A leucine near the end of a helix, just after an arginine, stands out at this site because two binder helices converge on it. The target is an HPt domain-containing protein from Duganella, possibly just one of its domains, and the binder is a 93-residue minibinder. All structures and binding effects described here are computed predictions, and none has been measured.

Target sequence: MSTAIYQAIDPAVLMRLAGDRSTFRVLAQTFMEHAPELFRQLVSALQRGDYAAIGRLSHSLKGMTTLVGADRLTAQLQALEVAARSQQPAETPELGRLFMQVLTEVTASVEDDSIAA

Starting binder sequence: SRIKRRLIRAAEQLLEEADEAIERMRDFAEDDDNDNKHLDKFLFAIIKALKRRLKKLLRALEEDDDDDDDDDDDELIRKFIEVIMQIKAILRQ

In silico complex, binder last:
Amino acid sequence: MSTAIYQAIDPAVLMRLAGDRSTFRVLAQTFMEHAPELFRQLVSALQRGDYAAIGRLSHSLKGMTTLVGADRLTAQLQALEVAARSQQPAETPELGRLFMQVLTEVTASVEDDSIAA
Amino acid sequence: SRIKRRLIRAAEQLLEEADEAIERMRDFAEDDDNDNKHLDKFLFAIIKALKRRLKKLLRALEEDDDDDDDDDDDELIRKFIEVIMQIKAILRQ
């Protein structure tokens, strides 16, 4: 009956790259395979206060979140990257919640046949 | 048409550039010391998808008679340009 309403991602962004549903599923699954480990490493860097790692990891994860249309998470990763360049902490209290929401919505998009090129 | 032939030549060059980029990204993505290996593997999947789309569009353009039927040719050319621009954007990352 009801399908998910995408609030954290815009699946049209990845669909424009994919060109068809079959390719979209492969790309979405590749995001699901790689983004969680990158996020885990970023959280570890944040806990250590390792600004060089925070900068690199937030930049890398931002490259992935941009391509799935996750604008709010992308903006927070940009803020983290900028702060890390200045060796400053950043307040990102919702980072984990947003990441999990993005991941949940990308996962749901794998089986959502209503997403069209 | 002239625009169509120029796009075919540009696509052939871009396919060669994509193949070279894929080889570099495949080797680099498998390196355990690569700080960006997860991003590179995601970008590798995307460039492969875009290359496949470009090849399909290139075949469609080459098999089309050189009739200037605006409806089908315009849409095909528009999609072709879009894929070319997407590949160029990914290669600059």

That leucine is the target's Leu17, which adjoins a nonpolar surface including Leu27, Phe31, Met64 and Leu67. Binder helix 2 runs across this surface, helix 3 reaches Leu17, and the loop before helix 2 meets the target's Arg56 and Ser60. Every edit is made in the binder, and each mutant is built on and compared with the incumbent, the best design so far.

## Mutant 1: I46V+L50A

In helix 2, Ile46 rests on the target's Leu17, Leu27 and Leu67, and Leu50 also lies against Leu17. The mutant scores above the starting design and becomes the incumbent. Val46 keeps Leu27 and Leu67, while Ala50 only grazes Leu17. In helix 3, Gln86 gains a hydrogen bond to the target's Val13 backbone and Ile90 reaches Leu17, although binder Asp35 loses its salt bridge to Arg56. Smaller side chains may let helix 3 settle closer, but the two edits cannot be credited separately.

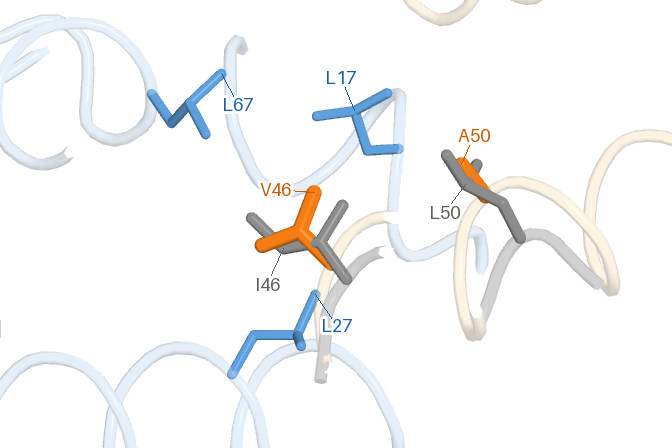
I46V+L50A near Leu17, Leu27 and Leu67, with old side chains gray, new ones orange and target residues blue. In every panel, a dashed line is a polar contact in that particular model; the text counts only contacts that most of the models share.

## Mutant 2: N36D

Asn36, in the binder loop, forms a hydrogen bond with the target's Ser60. This mutant scores level with the incumbent and is set aside. Asp36 makes the same bond, suggesting that the serine hydroxyl accepts either an amide or a carboxylate as its partner.

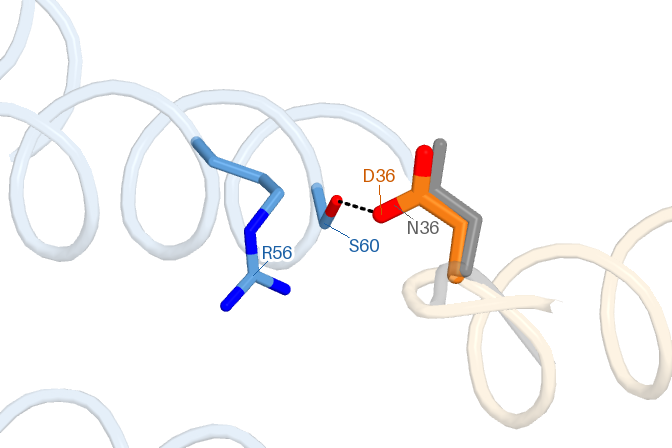
N36D beside the target's Arg56 and Ser60.

## Mutant 3: R53N

Arg53 of helix 2 lies against Gly19 in a target loop. With asparagine here, the design scores above the incumbent and replaces it. Asn53 hydrogen-bonds to the target's Arg16 backbone and contacts both Ala18 and Gly19, while binder Arg52 gains a hydrogen bond to Thr23. A short amide probably suits the exposed backbone at this helix end better than a long, flexible, charged chain.

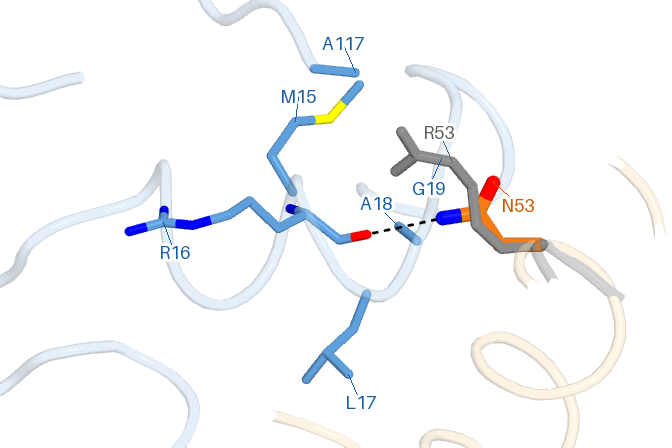
R53N with the target stretch from Met15 to Gly19, and Ala117.

## Mutant 4: F42M+A50L

Phe42 of helix 2 sits among the target's Thr30, Phe31, Met64 and Leu67, and Ala50 now contacts Leu17. The pair scores far below the incumbent and is dropped. Both new side chains keep those partners, but binder Asn53 loses Gly19, Glu82 loses its packing against Arg16, and Gln86 loses its bond to Val13. These losses cluster around the target's Leu17, so the bulkier Leu50 may be pushing the surfaces apart, though this mutant alone cannot exclude Met42.

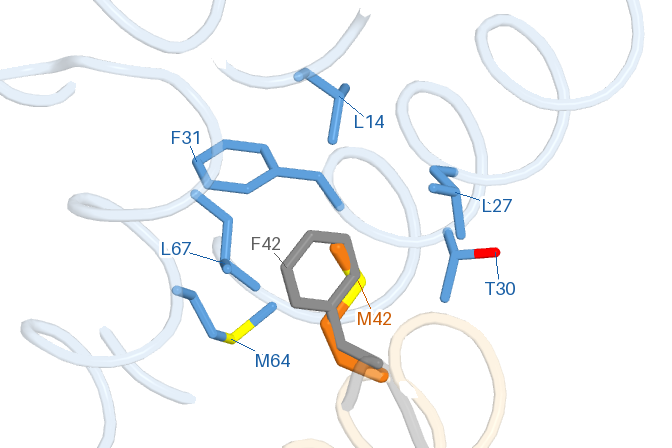
F42M among the target's Thr30, Phe31, Met64 and Leu67.

## Mutant 5: R52K

Arg52 of helix 2 donates a hydrogen bond to the target's Thr23. Lysine scores about the same, and the incumbent stays. Lys52 keeps the positive charge but finds no lasting partner, which implies that the bond to Thr23 adds little to predicted binding.

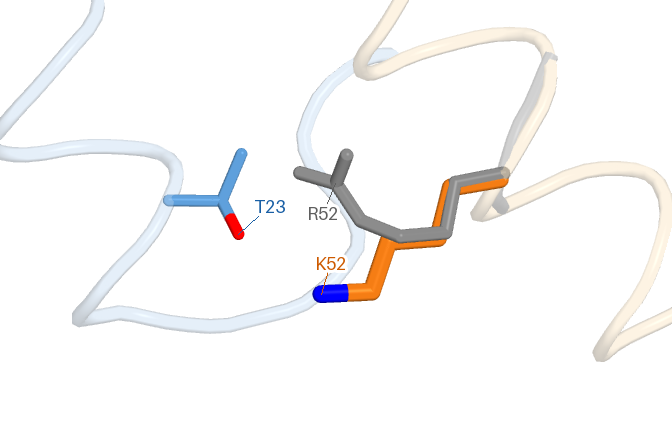
R52K near the target's Thr23.

## Mutant 6: F42M+A50G

The edits replace Phe42, with its four target neighbors, and Ala50, which touches Leu17. The result scores on a par with the incumbent and is not kept. Met42 covers the same residues as phenylalanine, and Gly50 hardly reaches Leu17. Because mutant 4 differs only at position 50, its decline points to leucine there. A flexible nonpolar chain appears adequate at 42, provided that 50 is small.

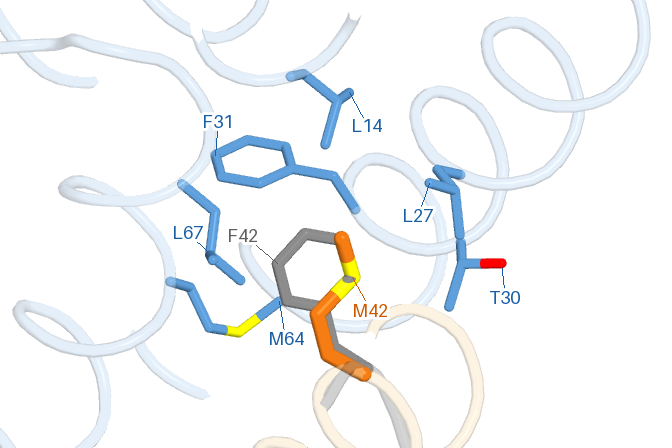
F42M with the target's Leu27, Thr30, Phe31, Met64 and Leu67.

## Mutant 7: D35E+L43F

Loop residue Asp35 has a backbone hydrogen bond with the target's Arg56, and Leu43 of helix 2 skims Leu67. No clear difference separates this mutant from the incumbent, which remains. The longer Glu35 lies along Arg56 and forms a salt bridge, Phe43 meets Gly63 and Leu67, and binder Gln93 gains a hydrogen bond to His59. The contacts do not explain why these additions bring no net gain.

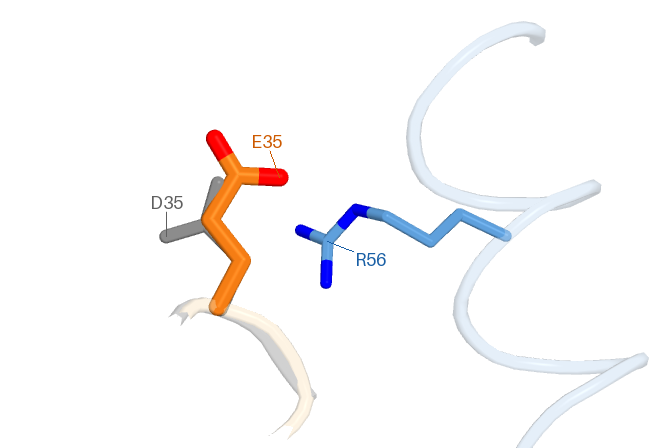
D35E beside the target's Arg56.

## Mutant 8: Q93I

Gln93, the binder's C-terminal residue, has only glancing contact with the target's Gly63. The mutant scores even with the incumbent and is left behind. Ile93 is equally distant, so its nonpolar side chain probably finds little surface to bury.

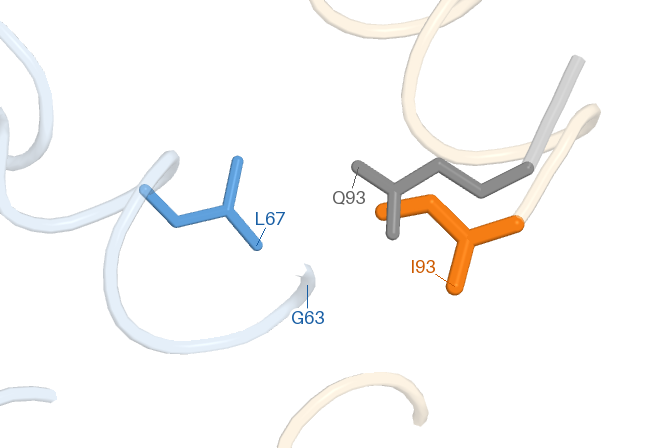
Q93I near the target's Gly63 and Leu67.

## Mutant 9: A50G+I87R

Ala50 lies against the target's Leu17, which Ile87 of helix 3 just brushes. This combination scores far below the incumbent and is discarded. Gly50 makes faint contact, and Arg87 has no stable target partner. Binder Asn53 also loses Ala18 and Gly19, and Gln86 loses the Val13 bond. Since Gly50 is tolerated in mutant 6, arginine is the likelier cause, perhaps because a charge disrupts nonpolar packing within the binder next to Leu17.

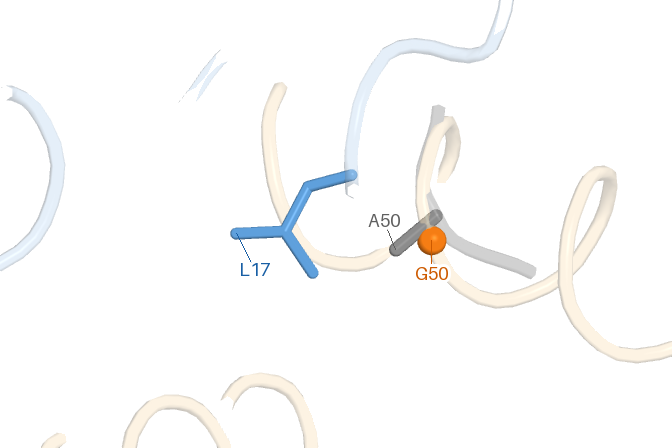
A50G beside the target's Leu17.

## Mutant 10: E82R

Glu82 of helix 3 leans on the target's Arg16 and forms a salt bridge with it. After the charge reversal, the design scores much the same as the incumbent and is not adopted. Arg82 still lies against Arg16, now with like charges close together. Water may screen this pair, making both attraction and repulsion weak.

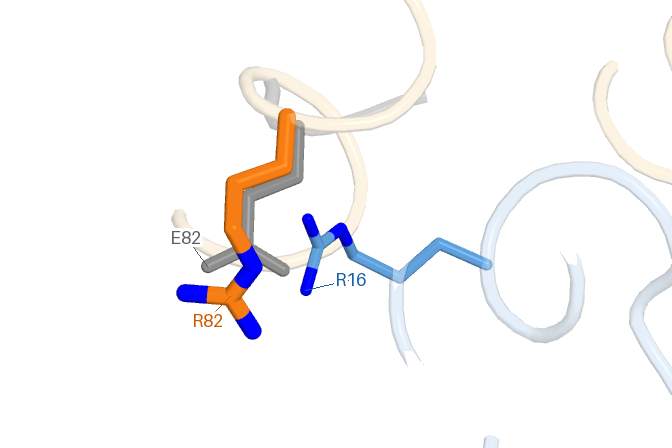
E82R next to the target's Arg16.

## Mutant 11: L39V+V83L

Leu39 of helix 2 covers the target's Ser60 and Gly63, while Val83 of helix 3 grazes Arg16. The mutant scores level with the incumbent, so neither edit is retained. Val39 keeps Ser60 and exchanges Gly63 for Met64, and Leu83 extends to Leu17. Both positions may tolerate modest changes in nonpolar bulk, although opposing effects could also cancel.

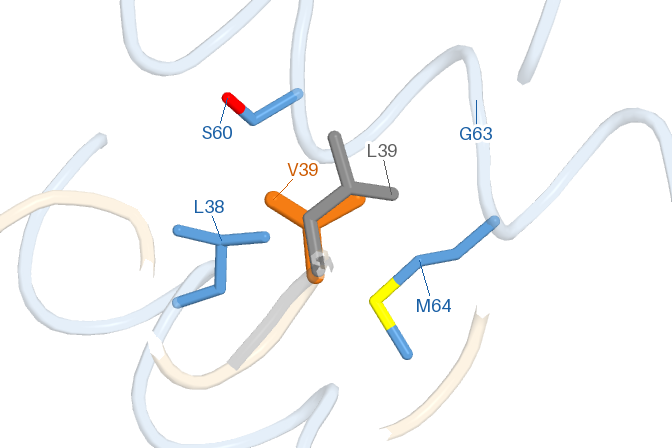
L39V with the target's Leu38, Ser60, Gly63 and Met64.

## Mutant 12: A45R+R52W

In helix 2, Ala45 is barely within reach of the target's Leu27 and Thr30, and Arg52 bonds to Thr23. Scoring neither above nor below the incumbent, the mutant is set aside. Arg45 lies on Thr30, but Trp52 makes no persistent contact. Both positions probably have room for large side chains, and the Thr23 bond again looks dispensable.

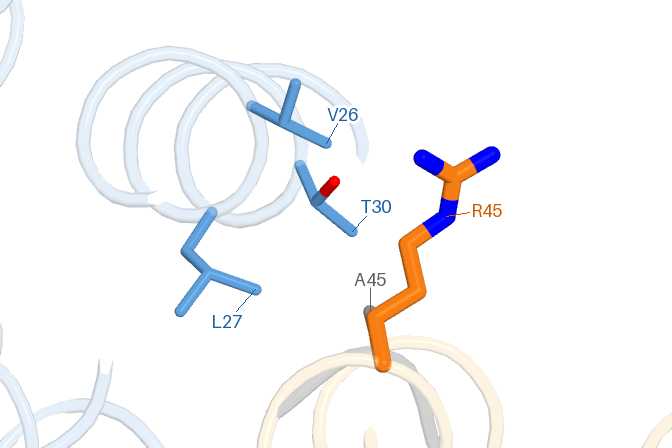
A45R near the target's Val26, Leu27 and Thr30.

## Mutant 13: L39F

Leu39 contacts the target's Ser60 and Gly63. Phenylalanine scores about even with it, leaving the incumbent in place. The ring keeps both partners and adds Met64, while binder Arg52 loses its bond to Thr23. Together with the valine variant, this suggests that the surface around Gly63 accommodates nonpolar groups of several sizes.

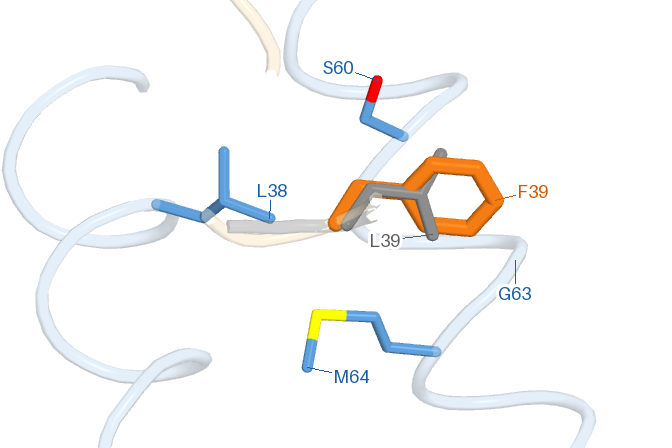
L39F with the target's Leu38, Ser60, Gly63 and Met64.

## Mutant 14: N36L+N53L

Asn36 bonds to the target's Ser60, and Asn53 bonds to the Arg16 backbone while touching Ala18 and Gly19. The double leucine mutant scores far below the incumbent and goes no further. Leu36 has no lasting contact, and Leu53 rests on Leu17 and Gly19. Binder Ala50 loses Leu17, and Gln86 loses the Val13 bond. Leucine side chains cannot form hydrogen bonds, so polar target groups may be left unsatisfied, but the share due to each edit is unknown.

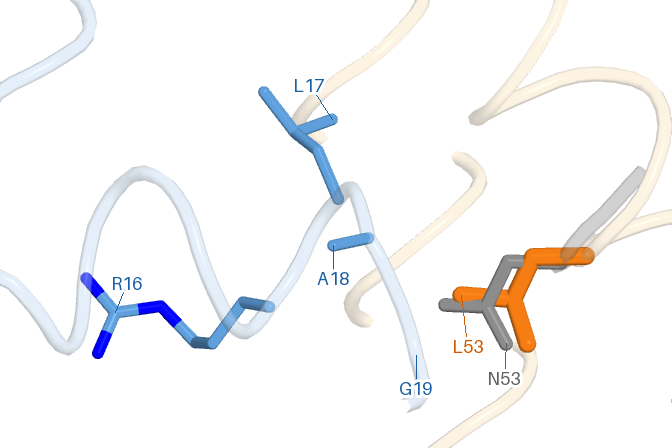
N53L with the target's Arg16, Leu17, Ala18 and Gly19.

## Mutant 15: Q86L+I87L

In helix 3, Gln86 bonds to the target's Val13 backbone and contacts Leu17, which Ile87 only skims. This mutant scores above the incumbent and takes its place. Leu86 gives up the hydrogen bond and lies against Arg16 and Leu17, while Leu87 remains marginal. Binder Val46 regains Leu17, and Lys79 and Val83 settle on Arg16. Fuller nonpolar coverage of Leu17 and the arginine's hydrocarbon stem plausibly outweighs the lost bond, although neither edit is tested alone.

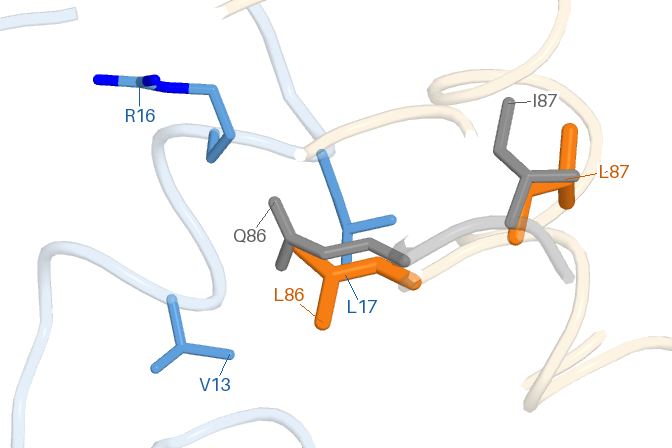
Q86L+I87L near the target's Val13, Arg16 and Leu17.

## Mutant 16: A29I

Ala29, in binder helix 1, has no regular contact with the target. The mutant scores level with the new incumbent and is not carried forward. Ile29 also stays clear of the target, which probably explains the lack of effect.

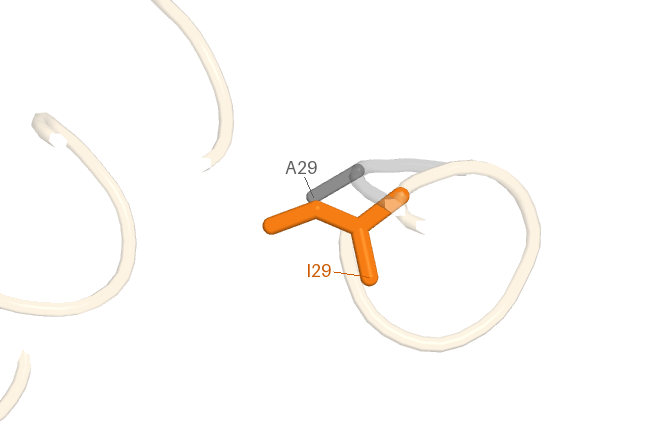
A29I, with no target residue close enough to be drawn.

## Mutant 17: N36D

The edit at Asn36, which still bonds to the target's Ser60, is now made in the background containing Asn53 and Leu86. It scores about the same as the incumbent and is not retained. Asp36 preserves the hydrogen bond, and its negative charge has no evident predicted benefit despite the nearby Arg56.

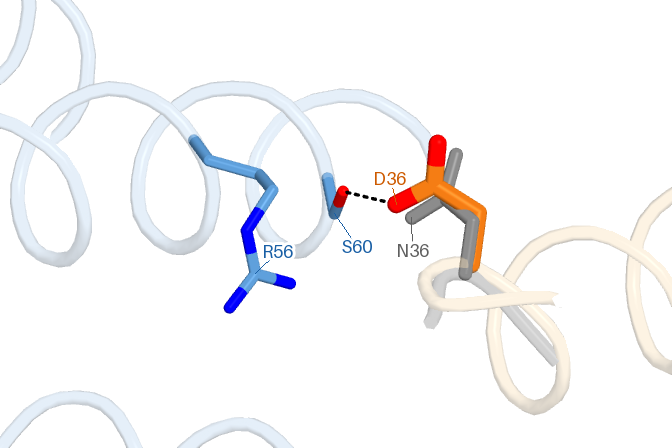
N36D near the target's Arg56 and Ser60.

## What the predictions favor

The best design is mutant 15, which carries I46V+L50A+R53N+Q86L+I87L. It scores far above the starting design, and its interface is predicted with confidence.

Final binder sequence: SRIKRRLIRAAEQLLEEADEAIERMRDFAEDDDNDNKHLDKFLFAVIKAAKRNLKKLLRALEEDDDDDDDDDDDELIRKFIEVIMLLKAILRQ

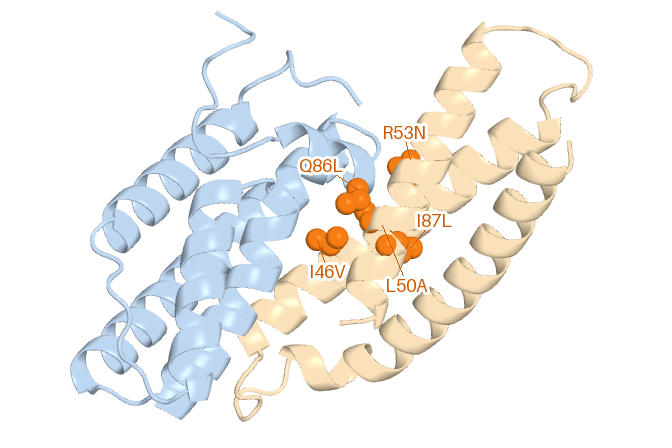
The final complex, with the target pale blue, the binder pale orange and side chains that differ from the start shown as orange spheres.

The predictions favor close nonpolar packing around the target's Leu17, supplied by binder Val46, Leu86 and Ile90, with a small residue at 50. Next to it, a short amide at 53 suits the Arg16 backbone, while binder Lys79, Glu82, Val83 and Leu86 lie against that arginine.

Along helix 2, position 42 fills the patch formed by the target's Thr30, Phe31, Met64 and Leu67, where phenylalanine or methionine appears adequate. Position 39 accepts varied nonpolar side chains, and asparagine or aspartate at 36 serves the target's Ser60. Binder His38 and Lys41 meet the target's His34, and Ala49 meets Leu27, but these positions are untested.

Salt bridges from binder positions 35 and 82 and the hydrogen bond from 52 appear to matter little. The modelled results argue against leucine at 50, arginine at 87, and replacing both polar residues at 36 and 53 with leucine.